# Antibody mutations at the surface of a bacterial FeoA domain

The binder, an antibody Fv, covers a surface of a bacterial FeoA domain protein where β-strands and their connecting loops meet two helical segments. Nonpolar side chains lie there among arginines and exposed backbone groups.

Target sequence: MSLTDVQGGKRVRFVAVDGGRVLQGRLAALGLVPGAEIQVVQNEGRGPVILSVGSSRMALGRGMADKILVI

Starting design: VH: QVQLVQSGGEVKKPGASVKVSCKASGYTFTIDAYSWVRQAPGQGLEWMGWIDPKRGTYNYEQKFQGRVTMTTDTSTGTAYMELRSLTSDDTAVYYCARAYYAEVPGGFVLLMDVWGQGTTVTVSS VL: DIQLTQSPDSLAVSLGERATINCKSSQSLYHPDLEADLLAWYQQKPGQPPKLLIYWASTRYSGVPDRFSGSGSGTDFTLTISSLQAEDVAVYYCQQSLLEPFTFGGGTKVDIK

A model of the two together, with the target as the first chain:
């Protein structure tokens, strides 16, 4: 499923990004690599999505979050 | 409940220093950063800088460089701001605020969502 | 540094009427990767610390009444109180968080007419 489909408070795992290697590299620099556990901290259906990955918190725009596949 | 409780008000003479404390409770201290903001009597809000206890990083507004030091004590969950070489222009209420820190591509963002009650510092002869 | 100019400096609004506060930035506050404008609004009542109302230009912070809304993009932003209540008498500040130093606007005092 897309990361934007995940309700706040849920935990999922990063599978892949639907994008080119530049986008993949930018996400990997933030710690979003295959198998990474993601806690969705906030997703209000609009505006940026807030995540927790490892010990870091990050925010992603919905366009970018929509390209992230999780399980 | 998430709270920031600051140390009590202080009266200082010009040339002295002040160190204001800000104790966090109700959450894990190291998850977030801490901003300091001051407000002179009858004036607006002035951002002073921030510190991130997890990463050990900080940044100060240019006018305070060299006069301010922001530190943290993770064992007590307390942030500190010390302002040196005080003048009467430093008379203000000093606030700490939790800077809800999030990384973004190319940088980070901060949201100051929880504020301490403020500490009045009066600098007079 | 990014400068924020608020207008008006003060306004008086009858109870139940709309209050409108503007904030203009010296440069765009849009963050392309977040697809959001990094502008926040705070309320400060006399003798109290500021309270976060709105962040990312239009997202209402938890617990903030629906009568508070934020709008705008780029350099021009608006805080609207759709039906002013007595407890809304305060000074309102905008703040940008795109570039350090994270500057505040000068404030807008809202009173009951």
């Amino acid at each position: 499923m897309s990361l934007t489909d995940v309700q706040g408070g849920k935990r999922v795992r990063f599978v892949a990004v639907d994008g080119g290697r530049v986008l993949q590299g930018r996400l990997a620099a933030l710690g979003l690599v295959p198998g990474a556990e993601i806690q969705v901290v906030q997703n209000e259906g609009r505006g940026p999505v807030i995540l927790s990955v490892g010990s870091s918190r990050m925010a992603l725009g919905r366009g970018m979050a929509d390209k992230i596949l999780v399980i | 409940q998430v709270q920031l409780v600051q140390s009590g008000g202080e009266v200082k003479k010009p040339g002295a220093s002040v160190k204001v404390s800000c104790k966090a409770s109700g959450y894990t201290f190291t998850i977030d950063a801490y901003s300091w903001v001051r407000q002179a009597p009858g004036q607006g809000l002035e951002w002073m800088g921030w510190i991130d206890p997890k990463r050990g990083t900080y940044n100060y507004e240019q006018k305070f460089q060299g006069r301010v030091t922001m530190t943290t004590d993770t064992s007590t969950g307390t942030a500190y701001m010390e302002l040196r070489s005080l003048t009467s222009d430093d008379t203000a209420v000093y606030y700490c605020a939790r800077a809800y820190y999030a990384e973004v591509p190319g940088g980070f963002v901060l949201l100051m969502d929880v504020w301490g009650q403020g500490t009045t510092v009066t600098v007079s002869s | 540094d990014i400068q924020l100019t608020q207008s008006p400096d003060s306004l008086a609004v009858s109870l139940g009427e709309r209050a409108t506060i503007n904030c203009k930035s010296s440069q765009s506050l849009y963050h392309p990767d977040l697809e959001a404008d990094l502008l926040a609004w705070y309320q400060q009542k006399p003798g109290q610390p500021p309270k976060l109302l709105i962040y990312w230009a239009s997202t209402r912070y938890s617990g903030v009444p629906d009568r508070f809304s934020g709008s705008g993009s780029g350099t021009d932003f608006t805080l609207t109180i759709s039906s002013l209540q007595a407890e809304d008498v305060a000074v309102y500040y905008c703040q940008q968080s795109l570039l350090e130093p994270f500057t505040f606007g000068g404030g807008t005092k809202v009173d009951i007419k």

All structures and outcomes here are computed rather than measured, with each mutation's effect inferred from how a structure predictor rates the interface. Binder residues carry H: (heavy chain) or L: (light chain) and are numbered sequentially along each chain, not by an antibody scheme. Unprefixed residues belong to the target. Each design is compared with the template, the best design up to that point.

## Threonine in place of H:Lys54

Threonine at this CDR-H2 position is predicted to bind more weakly. The lysine donates a hydrogen bond to the Ser55 backbone, whereas the shorter threonine only grazes Ser56. The pose shifts: H:Ala102 leaves Arg57 and Met58, H:Tyr101 moves its backbone hydrogen bond from Arg57 to Ala59, and H:Arg98 approaches the like-charged Arg57. Lysine's reach may help position the binder.

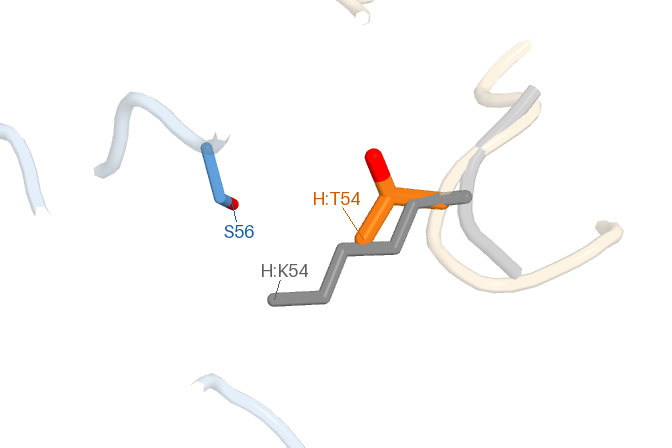
Threonine in place of H:Lys54 near Ser56, with the old binder laid onto the new pose; in all close-ups the old side chain is gray, the new one orange and target residues blue. Only one of the repeated predictions is pictured each time, with dashes for its possible hydrogen bonds; some don't hold up in repeat predictions, and the text doesn't count them.

## Leucine in place of H:Pro105

Predicted affinity is higher with leucine at this CDR-H3 position. Proline rests against Leu30, Leu60 and Met64; leucine keeps Met64 and reaches Arg26, while L:Trp56 gains contact with Ala59. A longer, flexible nonpolar side chain plausibly fits better between the helical segments. This design becomes the template.

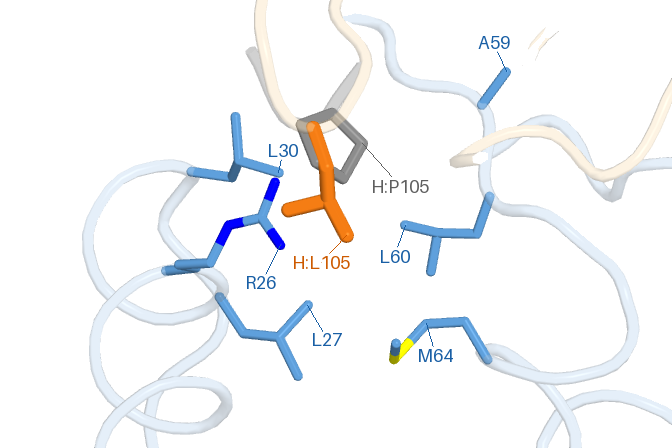
Leucine in place of H:Pro105, with Arg26, Leu30, Leu60 and Met64.

## Glutamate in place of H:Tyr100

This CDR-H3 mutation is computed to be strongly unfavorable. Tyrosine lies against Arg57 and hydrogen-bonds to it. Glutamate stays in contact and forms a salt bridge, but L:Leu34 loses Leu60 and L:Trp56 loses Ala59. The charge pair apparently cannot replace an aromatic ring, whose broad face suits arginine's flat guanidinium group.

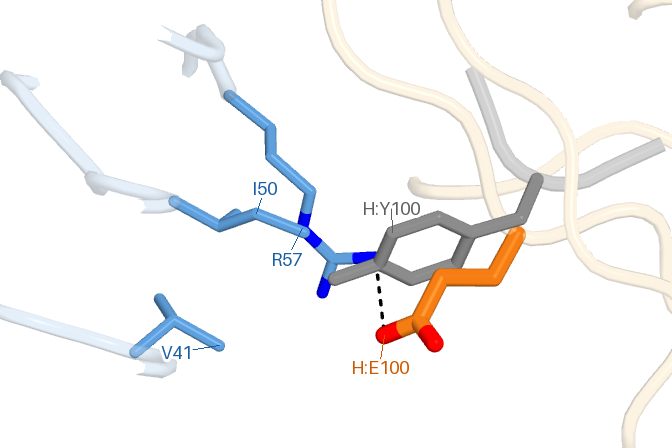
Glutamate in place of H:Tyr100, with Val41, Ile50 and Arg57.

## Isoleucine in place of L:Thr59

Predicted binding is essentially unchanged by isoleucine in this part of CDR-L2. Threonine only brushes Gln42 and Glu44, and isoleucine leans on Arg46. The new contact lies at the rim of the site, where it probably adds little, and the template keeps threonine.

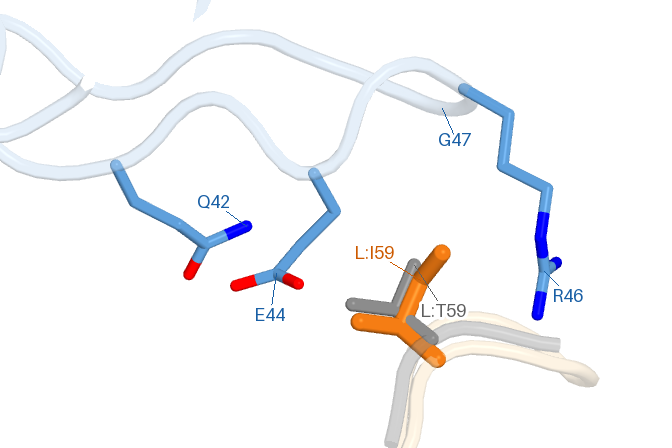
Isoleucine in place of L:Thr59, with Gln42, Glu44 and Arg46.

## Leucine in place of H:Tyr101

With leucine at this CDR-H3 position, predicted affinity is lower. The tyrosine's backbone hydrogen bond to Arg57 gives way to a marginal contact, and L:Trp56 loses Ala59, although H:Tyr100 gains Ile50. Leucine offers the same backbone groups, so the side chain may act indirectly, through the shape of the loop.

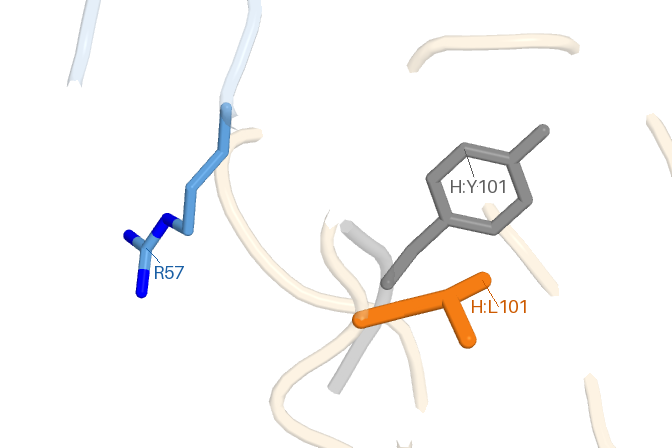
Leucine in place of H:Tyr101, beside Arg57.

## Tryptophan in place of H:Asp32

Tryptophan here in CDR-H1 is predicted to bind far more weakly. It lies against Arg57 but cannot form the aspartate's salt bridge. H:Glu103 also loses its backbone hydrogen bond with Ala59, and new packing by H:Tyr100 and H:Lys54 does not compensate. A compact negative charge appears to suit this approach to the arginine.

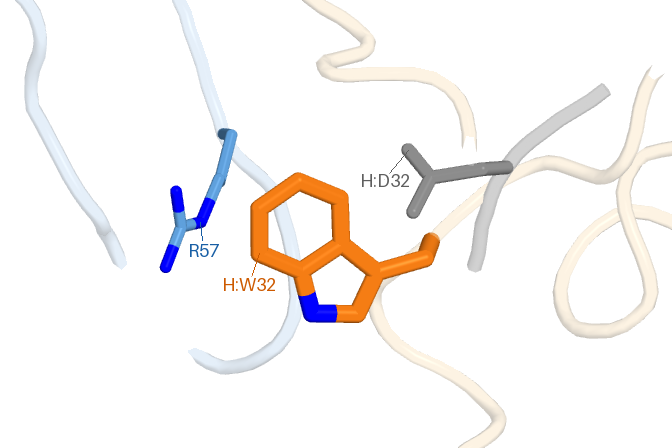
Tryptophan in place of H:Asp32, beside Arg57.

## Lysine in place of H:Glu103

The predicted effect of this CDR-H3 charge reversal is positive. Like glutamate, lysine contacts Leu30 and Met58 and pairs its backbone with Arg57 and Ala59. It also lies against Ser56 and hydrogen-bonds to it, a likely benefit of its long chain and terminal amine. Lysine joins the template.

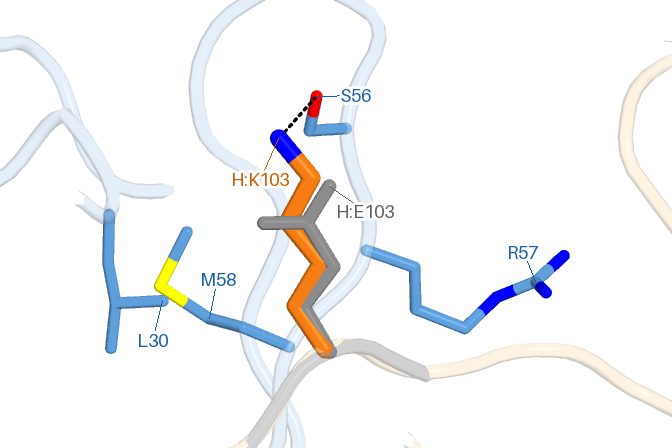
Lysine in place of H:Glu103, with Leu30, Ser56, Arg57 and Met58.

## Proline in place of H:Ala102

Predicted binding is sharply reduced by proline at this CDR-H3 position. It keeps alanine's contacts with Arg57 and Met58 and adds Ala59, but its neighbors lose hydrogen bonds: H:Tyr100 and H:Tyr101 to Arg57, and H:Lys103 to Ser56. Proline's constrained backbone probably distorts the loop where it runs along the target strand.

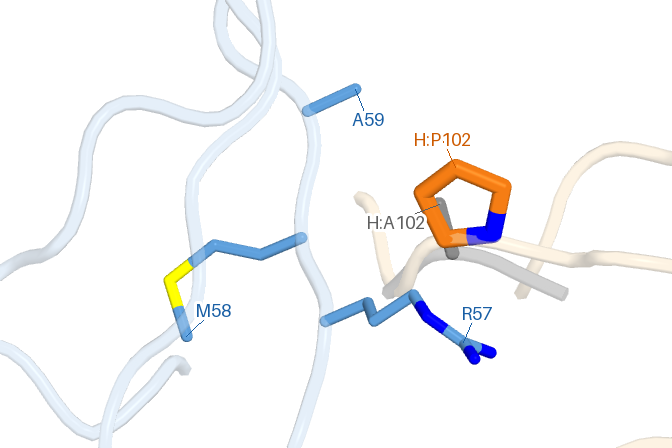
Proline in place of H:Ala102, with Arg57, Met58 and Ala59.

## Asparagine in place of L:Leu34

Asparagine at this CDR-L1 position has a large negative predicted effect. Leucine covers Pro48, Ala59 and Leu60, a nonpolar patch that would offer an amide few partners. No reliable pose emerges for the mutant, so this explanation rests on the template alone.

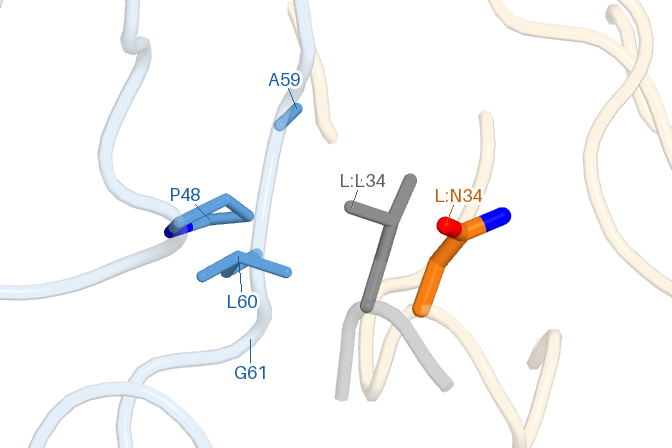
Asparagine in place of L:Leu34, laid onto the template's pose, with Pro48, Ala59 and Leu60.

## Leucine in place of L:Glu35

Predicted affinity is far lower with leucine at the next CDR-L1 position. Glutamate accepts a hydrogen bond from the Gly63 backbone near the start of a helix, where exposed amide groups often favor a carboxylate. A leucine side chain cannot do this, which may explain the loss, but the mutant cannot be placed with confidence.

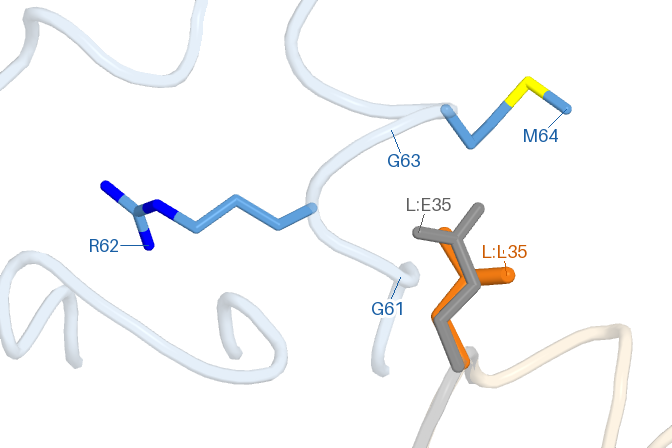
Leucine in place of L:Glu35, laid onto the template's pose, with Gly61, Arg62, Gly63 and Met64.

## Leucine in place of H:Tyr101, with H:Lys103 present

On the current template, this mutation is computed to be strongly unfavorable. The backbone hydrogen bond to Arg57 survives this time, but H:Lys103 loses its bond to Ser56, H:Leu105 leaves Met64, and L:Trp56 leaves Ala59. These scattered losses suggest that the tyrosine supports the loop as a whole.

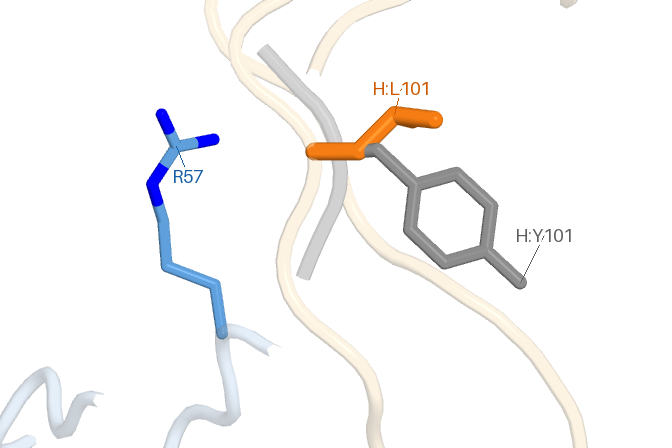
Leucine in place of H:Tyr101, shown with Arg57.

## Lysine in place of H:Tyr100

The design with lysine here is predicted to bind more weakly. Lysine still lies against Arg57, but exchanges tyrosine's hydrogen bond for a close approach of like charges, and H:Lys103 loses its bond to Ser56. Repulsion may contribute, though the missing ring is what this design shares with the glutamate mutant.

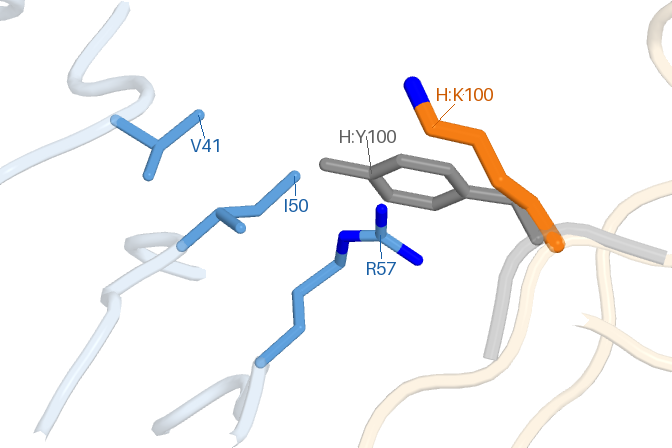
Lysine in place of H:Tyr100, with Val41, Ile50 and Arg57.

## Methionine in place of H:Ile31 and threonine in place of H:Val104

Together, these CDR-H1 and CDR-H3 mutations improve predicted binding. Methionine grazes Ser55 as well as the Arg57 that isoleucine brushes, and threonine, like valine, only skims Leu30 and Ala59. Elsewhere, H:Leu105 moves from Leu30 to Leu27, L:Glu35 settles against Gly61, and L:Asp33 loses its salt bridge with Arg26. The contacts give no clear explanation, and neither mutation can be credited alone. Both enter the template.

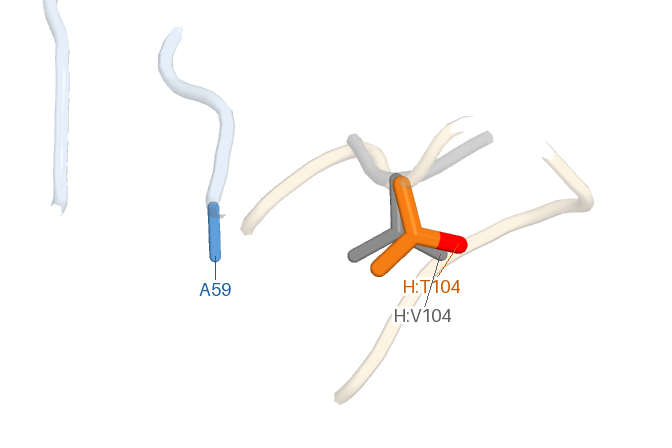
Threonine in place of H:Val104, beside Ala59.

## Aspartate in place of H:Tyr100

Aspartate here lowers predicted affinity greatly. It forms a salt bridge with Arg57 but lacks tyrosine's packing, and both the H:Asp32 salt bridge and the H:Tyr101 backbone bond to that arginine disappear. The two aspartates may compete for one partner. All three charged replacements thus point to a preference for the neutral aromatic side chain.

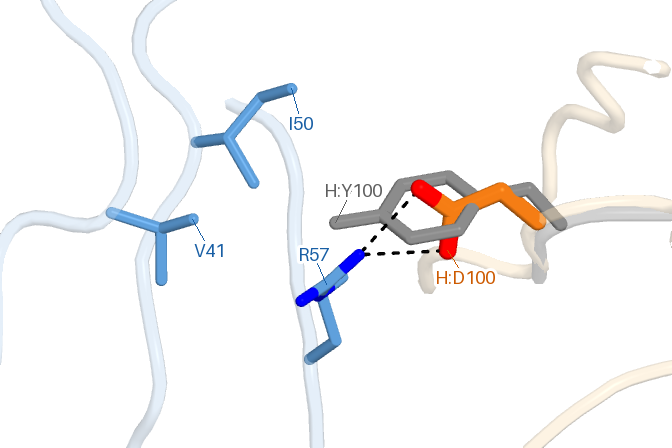
Aspartate in place of H:Tyr100, with Val41, Ile50 and Arg57.

## Aspartate in place of H:Tyr101

Predicted binding is reduced with aspartate at this position. The backbone hydrogen bond to Arg57 remains, and the contacts do not account for the decline. As with leucine, an indirect role for the tyrosine ring is plausible.

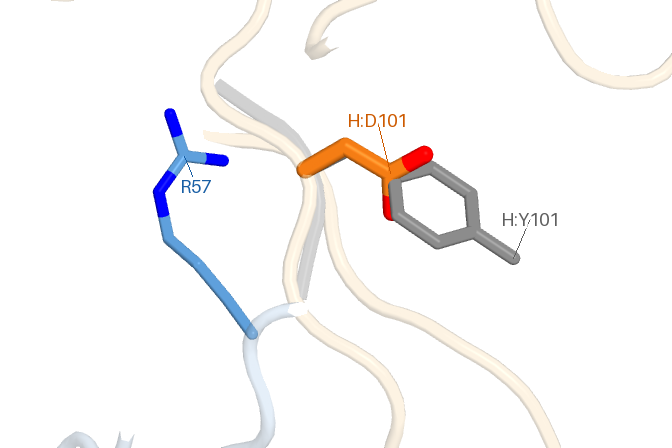
Aspartate in place of H:Tyr101, beside Arg57.

## Isoleucine in place of L:Trp56

This CDR-L2 mutant is predicted to bind much more weakly. Tryptophan spans Pro48, Ile50 and Ala59, whereas isoleucine reaches only Pro48. L:Glu35 also loses Gly61, and new hydrogen bonds from H:Lys54 to Ser55 do not make up the difference. The patch seems to need breadth as well as nonpolar character.

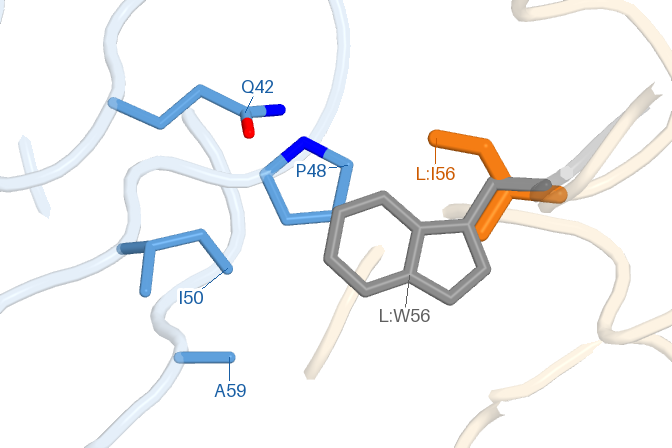
Isoleucine in place of L:Trp56, with Gln42, Pro48, Ile50 and Ala59.

## Glutamate in place of H:Lys103

Restoring the original glutamate has a negative predicted effect. Backbone pairing with Arg57 and Ala59 persists, as does packing against Leu30 and Met58, but the Ser56 contact and hydrogen bond vanish, and L:Glu35 leaves Gly61. Lysine is therefore favored on two different templates, probably in part for reaching Ser56.

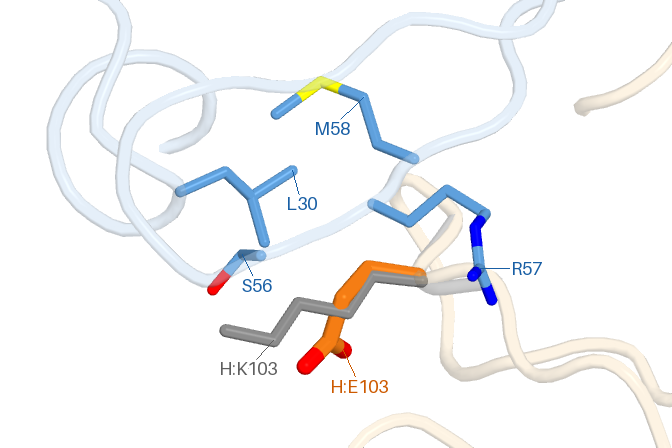
Glutamate in place of H:Lys103, with Leu30, Ser56, Arg57 and Met58.

## Leucine in place of H:Ala102

Leucine at this position is computed to be favorable. It retains alanine's contacts with Arg57 and Met58 and extends to Ile50 and Ala59. It likely buries more of the strand surface without the backbone constraint of proline, and it is carried forward.

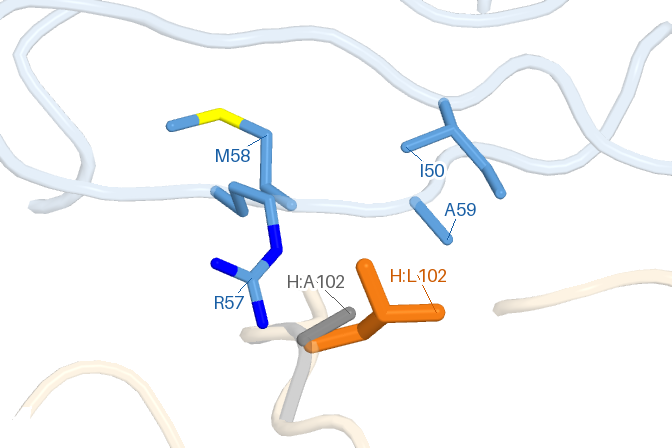
Leucine in place of H:Ala102, with Ile50, Arg57, Met58 and Ala59.

## The final design

The best design carries H:Met31, H:Leu102, H:Lys103, H:Thr104 and H:Leu105, with the light chain unchanged. Its interface is modelled with confidence, and it is predicted to bind far more tightly than the starting design.

Final design: VH: QVQLVQSGGEVKKPGASVKVSCKASGYTFTMDAYSWVRQAPGQGLEWMGWIDPKRGTYNYEQKFQGRVTMTTDTSTGTAYMELRSLTSDDTAVYYCARAYYLKTLGGFVLLMDVWGQGTTVTVSS VL: DIQLTQSPDSLAVSLGERATINCKSSQSLYHPDLEADLLAWYQQKPGQPPKLLIYWASTRYSGVPDRFSGSGSGTDFTLTISSLQAEDVAVYYCQQSLLEPFTFGGGTKVDIK

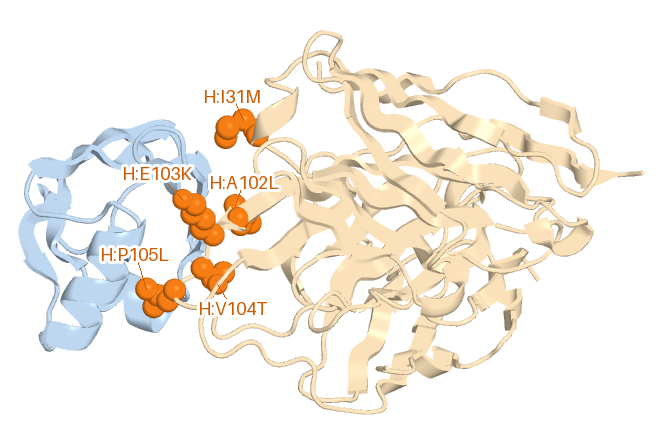
The final complex, with the target pale blue, the binder pale orange and side chains that differ from the start as orange spheres.

## What the predictions favor on this target

The interface centers on the strand from Ser56 to Leu60. At Arg57, the predictions favor a small acid at H:Asp32 together with an aromatic ring at H:Tyr100. Along the strand they favor retaining H:Tyr101, a larger aliphatic side chain at H:Leu102, and a long hydrogen-bond donor at H:Lys103, whose backbone pairs with the target's.

On either side, nonpolar surfaces are best met by H:Leu105 near Leu27 and Met64, and by L:Leu34 and the broad ring of L:Trp56 around Pro48. The exposed backbone at Gly63 favors an acceptor such as L:Glu35.

The predictions argue against charged replacements for H:Tyr100, proline in the strand-pairing stretch of CDR-H3, shortening H:Lys54 to threonine, and smaller or polar residues over the Pro48 patch. A new salt bridge or extra contact is not enough when the surrounding interactions are lost.